The target is a DUF4258 domain-containing protein from Hyphomicrobiales: MSNILRRVQTLVRSGDYIVSRHGFRELAADDIVAEEALGGIEAAFVVEEYLESRKEPSVLVLQYDRGGRPIHVMWGVPRNAGRPAILVTAYRPAPERWSNDFKRRLK

The starting binder is a nanobody, numbered sequentially along its chain: QVQLQESGGGLVQAGGSLRLSCAASGTTSSIIWSGWYRQAPGKERELVAGISDGGRTNYADSVKGRFTISRDNAKNTVYLQMNSLKPEDTAVYYCAVLEDGGSRDGSFDFYWGQGTQVTVSS

Predicted structure:
């Protein structure tokens, strides 16, 4: 079980999250409804975790929209702060860059 | 590059008030969230109050009704008004800001101030 995903789920449940300006632009660019990105976190699959490789801990998860189409969502939690959760970016994964189930990065 | 200048800490008697200020400089994009955290000796750092760029605030239960977070966007400054102070509020208070990273790689920039001591005597 992913500790950072569990933390993000707890924070989103309690409304303790923000959408970054960059994340907001990515949602709009791919026609992703913010409510679907937020609501899908409970059933999300961890794709990648970035616990030490970035300035702040983050997790890339796989979710599905209402039409059953895949979306990748990146969530961050500030190091040593624990809150809020930050929706950093979201996008529809490209089939040429990801495995057929969208859980593994190709190449 | 973001530098946070905290001020307003000090020694105060129980029941007194203090106002903390945190001025941000060196920003390269928008500050989308600001907060005040505190850390007492031997304890973990805890969020006291936060405010988003949309004005949404949240507070730790222990300070609700006594502390108020606000900001002045023209001065790029966030404030914490602390009233009815108790000895339990004694801690180092840290300002923190979240700057929009502006990058498609999913990074974000979270910055801490150096801390200012608040001591509440009985």
């Amino acid at each position: 079980m992913s500790n950072i995903l569990r933390r993000v789920q707890t924070l989103v449940r309690s409304g303790d999250y923000i959408v970054s300006r960059h994340g907001f632009r990515e949602l709009a660019a791919d026609d992703i409804v913010a409510e679907e990105a937020l609501g899908g976190i409970e059933a999300a699959f961890v794709v990648e975790e970035y616990l030490e490789s970035r300035k702040e801990p983050s997790v890339l998860v796989l979710q599905y929209d209402r039409g059953g189409r895949p979306i990748h969502v990146m969530w961050g939690v500030p190091r040593n702060a624990g809150r809020p959760a930050i929706l950093v970016t979201a996008y529809r994964p490209a089939p040429e860059r990801w495995s057929n189930d969208f859980k593994r990065r190709l190449k | 590059q973001v530098q946070l200048q905290e001020s307003g800490g000090g020694l105060v008697q129980a029941g007194g008030s203090l106002r903390l200020s945190c001025a941000a400089s060196g920003t390269t994009s928008s500050i989308i969230w600001s907060g005040w955290y505190r850390q007492a000796p031997g304890k973990e750092r805890e969020l006291v109050a936060g405010i988003s760029d949309g004005g949404r605030t949240n507070y730790a239960d222990s300070v609700k009704g006594r502390f108020t977070i606000s900001r002045d966007n023209a001065k790029n400054t966030v404030y914490l008004q602390m009233n009815s102070l108790k000895p339990e509020d004694t801690a180092v208070y840290y300002c923190a800001v979240l700057e929009d990273g502006g990058s498609r790689d999913g990074s974000f920039d979270f910055y801490w101030g150096q801390g200012t001591q608040v001591t509440v005597s009985s």

All structures and binding outcomes here are computed predictions, not measurements.

The first variant combines Ser29Asp and Ser30Asn in CDR1 with Asp100Glu in CDR3. Ser29 has no lasting contact, Ser30 grazes target Arg21, and Asp100 hydrogen-bonds to the backbone of target Arg21 and His22. As a result of these mutations, predicted affinity is gained, and this becomes the working design. Glu100 keeps those bonds, the binder backbone at 29 and 31 now bonds to Arg21, and binder Asn58 bonds to target Asp16. The richer polar network probably helps, though no mutation can be credited alone.

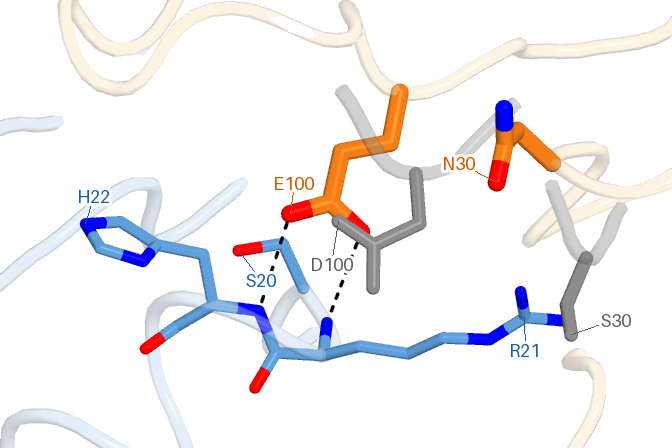
Asp100Glu and Ser30Asn near target Ser20, Arg21 and His22, with old side chains gray, new ones orange and target residues blue. Dashes in these pictures mark polar contacts in a single prediction; the discussion ignores those that don't recur across predictions.

Asp53Ile removes a CDR2 salt bridge to target Arg21, while Gly106Thr changes a CDR3 residue that brushes target Val88. In this variant, predicted recognition is intact, and the working design stays. Ile53 rests against Arg21 and Thr106 against target Met74. Binder Glu100 picks up a salt bridge to Arg21, perhaps compensating.

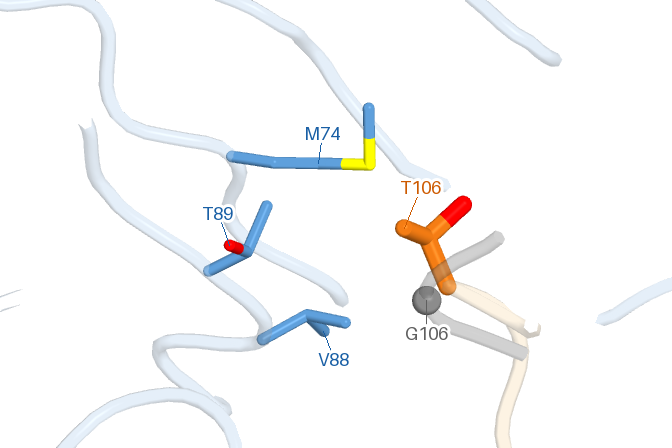
Gly106Thr with target Met74, Val88 and Thr89.

Ser52Asn, Arg56Asn and Glu100Arg replace a light contact with target Ile18 and hydrogen bonds to the target backbone, from Arg56 to Gly15 and Tyr17 and from Glu100 to Arg21 and His22. The variant shows sharply reduced predicted binding, with no reliable pose. Arg100 may repel target Arg21, and Asn56 may be too short to reach its partners.

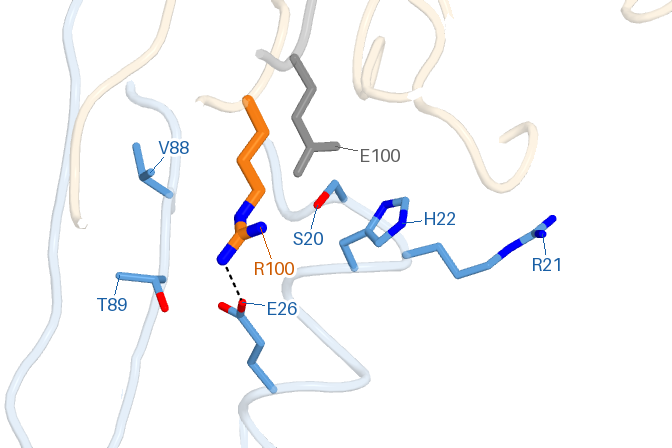
Glu100Arg with target Ser20, Arg21, His22 and Glu26.

Asp29Asn, Asn58Leu and Phe110Leu alter residues that respectively bond to target Arg21, bond to Asp16, and lie against Pro78 and Ala81. I read the set as a non-event for predicted binding, and it is not kept. Asn29 preserves the bond, which uses its backbone. Leu58 sits against target Asp16 and Pro84, possibly offsetting the looser fit of Leu110 in CDR3.

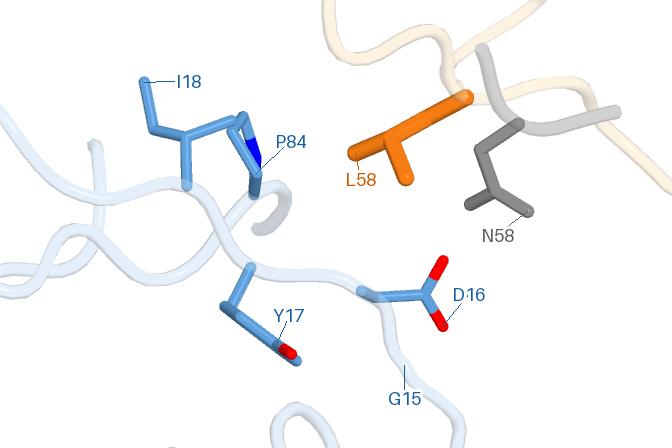
Asn58Leu with target Asp16, Ile18 and Pro84.

Asn30Asp, Leu98Trp and Glu100Leu change a residue grazing target Arg21, a CDR3 leucine on target Pro84 and Ile86, and the glutamate bonded to the target backbone. With these mutations, much predicted affinity is lost. The binder shifts, Asp30 loses touch, and Trp98 spreads over target Glu56, Gly76 to Pro78, and Ile86. Leu100 meets target His22, but its side chain cannot hydrogen-bond. Crowding at 98 and the missing bonds are both plausible causes.

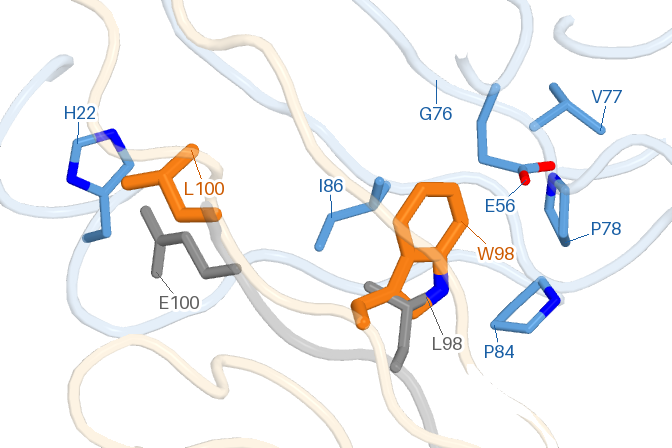
Leu98Trp and Glu100Leu with target His22, Glu56, Pro78 and Ile86.

Glu100Thr comes with Phe108Leu, which replaces a CDR3 ring covering target Glu56, Gly76 to Pro78, Ile86 and Val88. In this variant, modelled recognition is far poorer. The pose moves, leaving Leu108 on target Val88 alone and Thr100 against His22 without the backbone bonds. Shortening both side chains likely loosens the hold of CDR3.

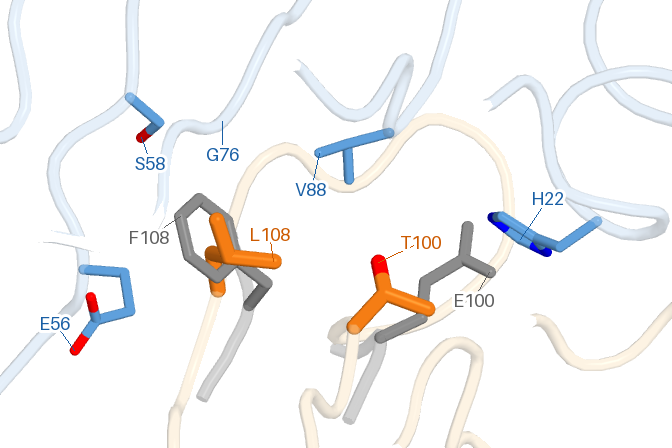
Phe108Leu and Glu100Thr with target His22, Glu56 and Val88, the old binder overlaid on the new pose.

Ile31Val trims a residue whose backbone bonds to target Arg21, and Leu98Lys changes the leucine on target Pro84 and Ile86. The variant shows greatly reduced predicted binding, and no dependable pose emerges. Placing a charge against that nonpolar surface seems the likelier cause.

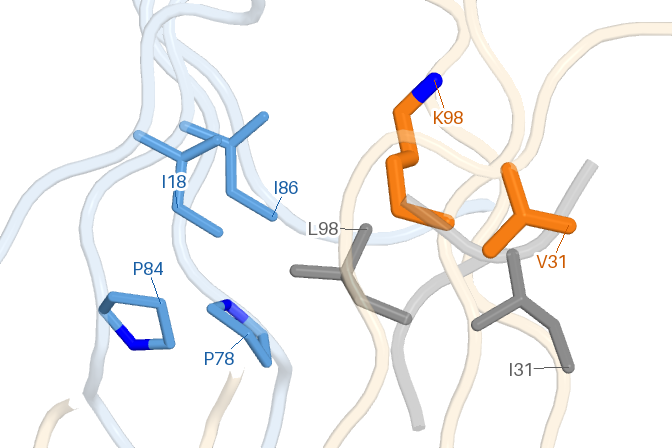
Leu98Lys and Ile31Val with target Ile18, Pro78, Pro84 and Ile86.

Asn30Glu, near target Arg21, accompanies Trp33Thr and Phe108Thr. Trp33 in CDR1 lies on target Ile18 and Pro84, and Phe108 on the patch around Ile86. To my eye, this is a heavy loss for predicted binding. The complex cannot be placed with confidence, probably because small threonines cover little of the surface the rings buried.

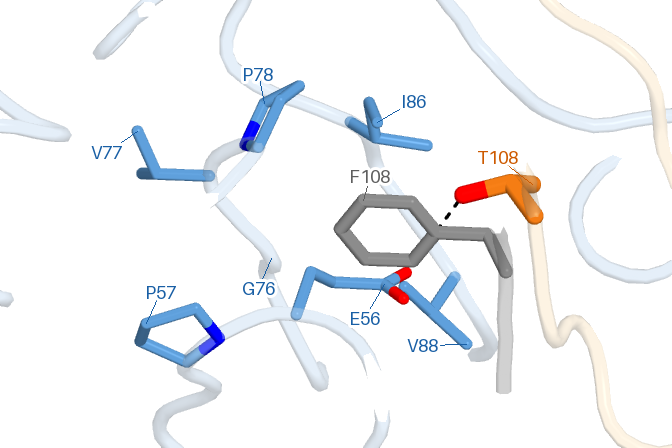
Phe108Thr with target Glu56, Gly76, Pro78, Ile86 and Val88.

Ile32Leu, Arg56Met and Phe110Leu act on separate sites. Ile32 touches target Ile18, Ser20 and Arg21, Arg56 bonds to the backbone of Gly15 and Tyr17, and Phe110 covers Pro78 and Ala81. As a result, computed affinity falls steeply. In a displaced pose, Leu32 loses contact, Met56 moves to target Val19 and Phe24, and Leu110 sits on Ala81 and Arg83. Since Leu110 was tolerated earlier, the altered branching at 32 and the lost bonds at 56 are stronger suspects.

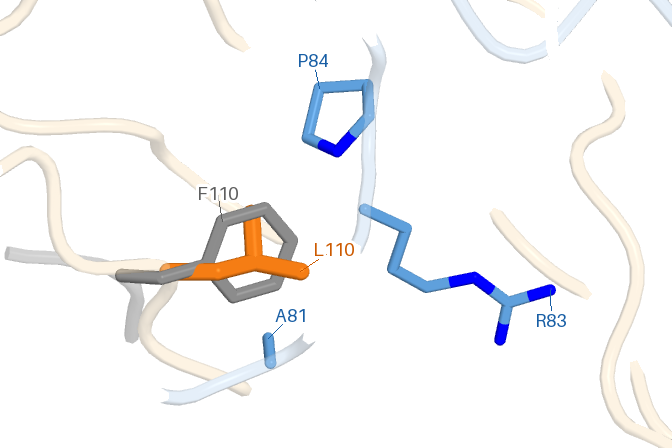
Phe110Leu with target Ala81, Arg83 and Pro84, the old binder overlaid on the new pose.

Leu98Val shortens the side chain on target Pro84 and Ile86, and Ser107Gly changes a CDR3 residue with no stable contact. In this variant, predicted recognition is better, and it becomes the working design. Val98 keeps Ile86, while Gly107 skims target Val88. These contacts do not explain the gain, though smaller residues may let the loop settle more easily.

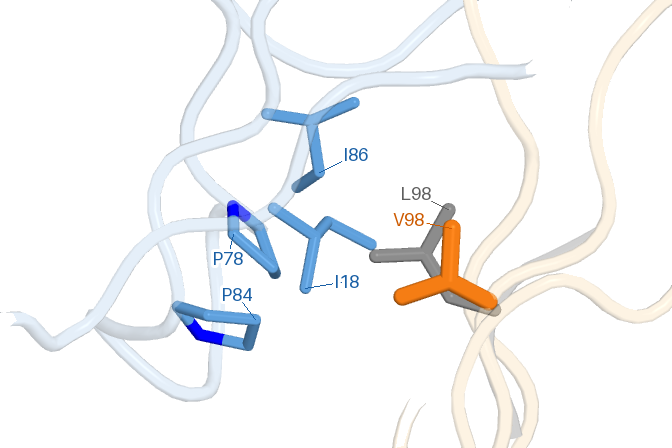
Leu98Val with target Ile18, Pro78, Pro84 and Ile86.

Ile31Asp, Val98Met and Phe110Ile replace residues contacting target Arg21, Ile86, and Pro78 with Ala81, respectively. The variant shows much weaker predicted binding. Met98 adds target Pro78 and Ile110 trades Ala81 for Glu56, but Asp31 disengages and binder Ile32 leaves target Ile18 and Arg21. The disturbance of CDR1 may outweigh the new packing.

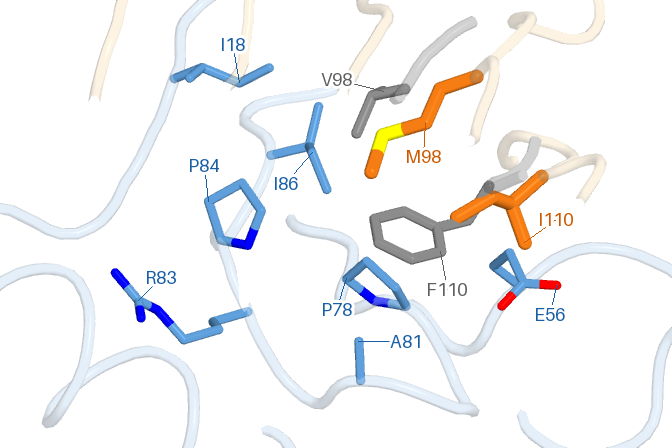
Phe110Ile and Val98Met with target Glu56, Pro78, Ala81 and Ile86.

Asn30Leu, Trp33Phe and Phe110Tyr change the residue grazing target Arg21, the ring on Ile18 and Pro84, and the ring on Pro78 and Ala81. I see a major loss for predicted binding here. With no trustworthy pose the cause is uncertain, but merely keeping 33 and 110 aromatic appears insufficient.

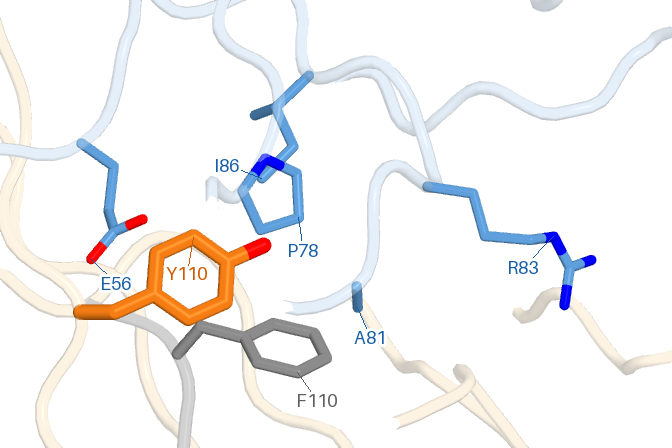
Phe110Tyr with target Glu56, Pro78, Ala81 and Arg83.

Arg104Pro and Asp105Glu alter CDR3 residues that have no persistent target contact. With this pair, predicted affinity is neither gained nor lost, and the working design stands. Pro104 stays clear and Glu105 only brushes target Lys55, suggesting that this stretch contributes little directly.

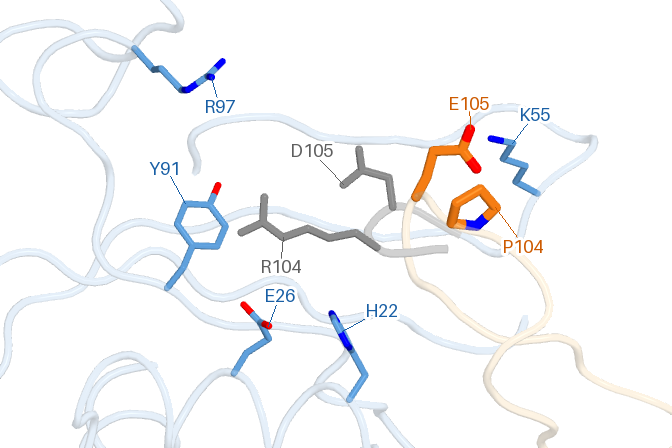
Asp105Glu and Arg104Pro with target His22, Lys55 and Arg97.

Asp109Ser changes a residue without steady contact, and Phe110Leu again replaces the ring on target Pro78 and Ala81. In this variant, predicted recognition is poorer. Ser109 remains uninvolved, Leu110 holds only Pro78, and binder Val98 leaves target Ile86. Leucine may cost packing that other mutations made up for when it was tolerated, although Ser109 could also affect the loop.

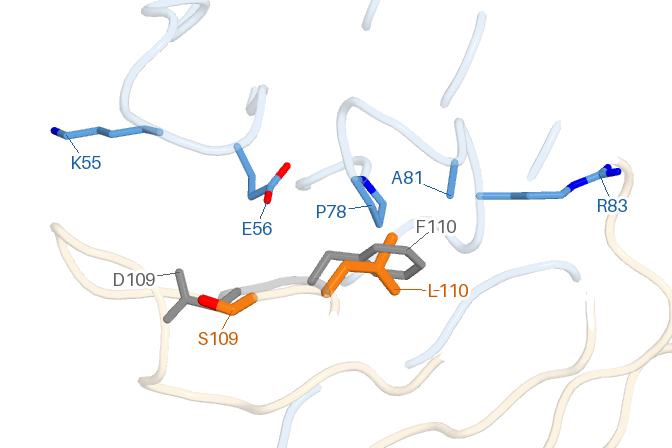
Phe110Leu and Asp109Ser with target Glu56, Pro78 and Ala81.

Asp29Ser, Ser52Gly and Phe108Leu change the residue whose backbone bonds to target Arg21, a light contact with Ile18, and the ring on the Ile86 patch. The variant shows strongly reduced binding in the model. The pose shifts, and Ser29 and Gly52 lose contact. Leu108 retains much of the patch and adds a backbone bond to target Glu56, but misses Pro78. Both variants with Leu108 move, which suggests that a ring helps fix the orientation.

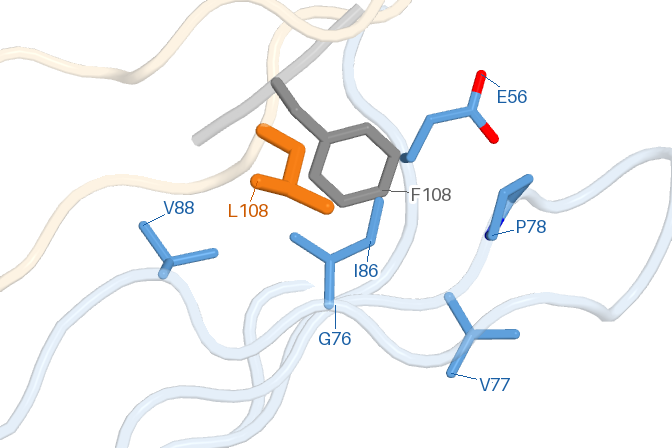
Phe108Leu with target Glu56, Gly76, Pro78, Ile86 and Val88.

Asp53Glu lengthens the acid paired with target Arg21, while Gly101Leu and Arg104Pro alter CDR3 residues without lasting contacts. As I see it, this is a gain for predicted binding, and it becomes the working design. Glu53 keeps the salt bridge and also lies along Arg21, to which binder Asn30 now hydrogen-bonds. Leu101 stays clear and Pro104 grazes target His22. The closer fit around Arg21 is a plausible reason, though it is not tested alone.

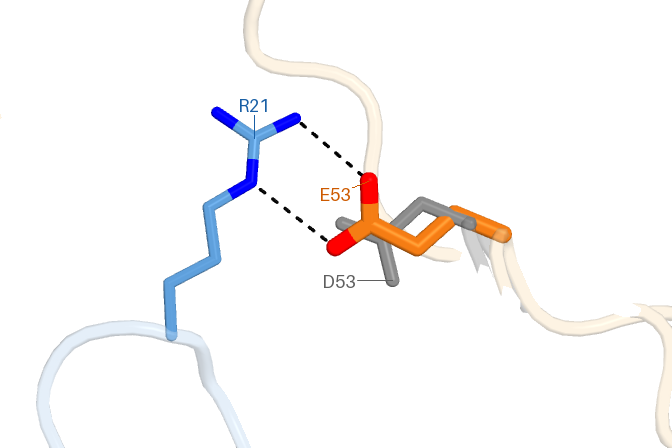
Asp53Glu with target Arg21.

Gly107Arg replaces the glycine skimming target Val88, and Phe108Trp enlarges the ring on the Ile86 patch. As a result, predicted affinity is essentially unchanged, and neither mutation is kept. Arg107 finds no partner, while Trp108 covers the same patch except Val88, so a larger aromatic seems to fit.

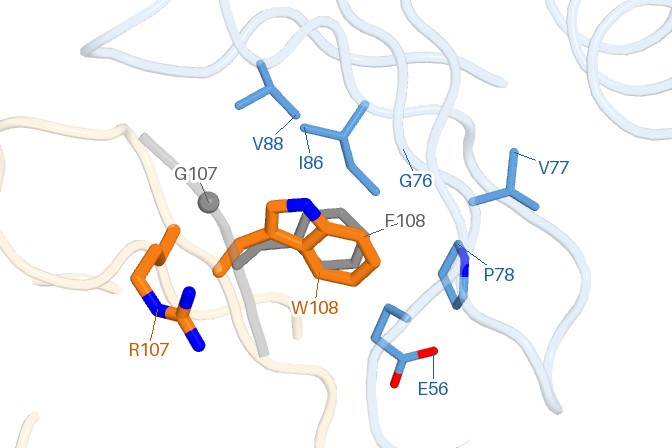
Phe108Trp and Gly107Arg with target Glu56, Gly76, Pro78, Ile86 and Val88.

The best design carries Ser29Asp, Ser30Asn, Asp53Glu, Leu98Val, Asp100Glu, Gly101Leu, Arg104Pro and Ser107Gly. It has a confidently modelled interface and is predicted to bind far better than the start: QVQLQESGGGLVQAGGSLRLSCAASGTTDNIIWSGWYRQAPGKERELVAGISEGGRTNYADSVKGRFTISRDNAKNTVYLQMNSLKPEDTAVYYCAVVEELGSPDGGFDFYWGQGTQVTVSS

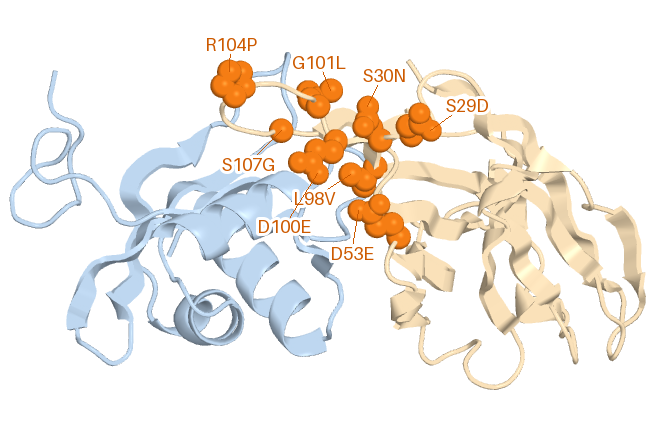
The final complex, with the target pale blue, the binder pale orange and side chains that differ from the start as orange spheres.

The predictions favor a binder that surrounds target Arg21 with polar partners: the backbone at 29, Asn30, Glu53 and a glutamate at 100 that also bonds to the backbone of Arg21 and His22. They favor keeping Arg56 for the backbone of target Gly15 and Tyr17, and Ile32 and Trp33 over target Ile18. The largely nonpolar target surface around Pro78 and Ile86 suits a compact hydrophobic residue at binder 98, a large aromatic at 108 and phenylalanine at 110. Framework Tyr37, Leu47 and Trp112 meet target Ala81 and Arg83 throughout the step from starting to final design, and are never mutated. Binder positions 104 to 107 appear more forgiving.

Because every variant combines mutations, the warnings are inferences. The predictions argue against a basic, nonpolar or short uncharged residue at 100, charge or extra bulk at 98, smaller side chains at 33 and 108, and losing the hydrogen bonds of Arg56.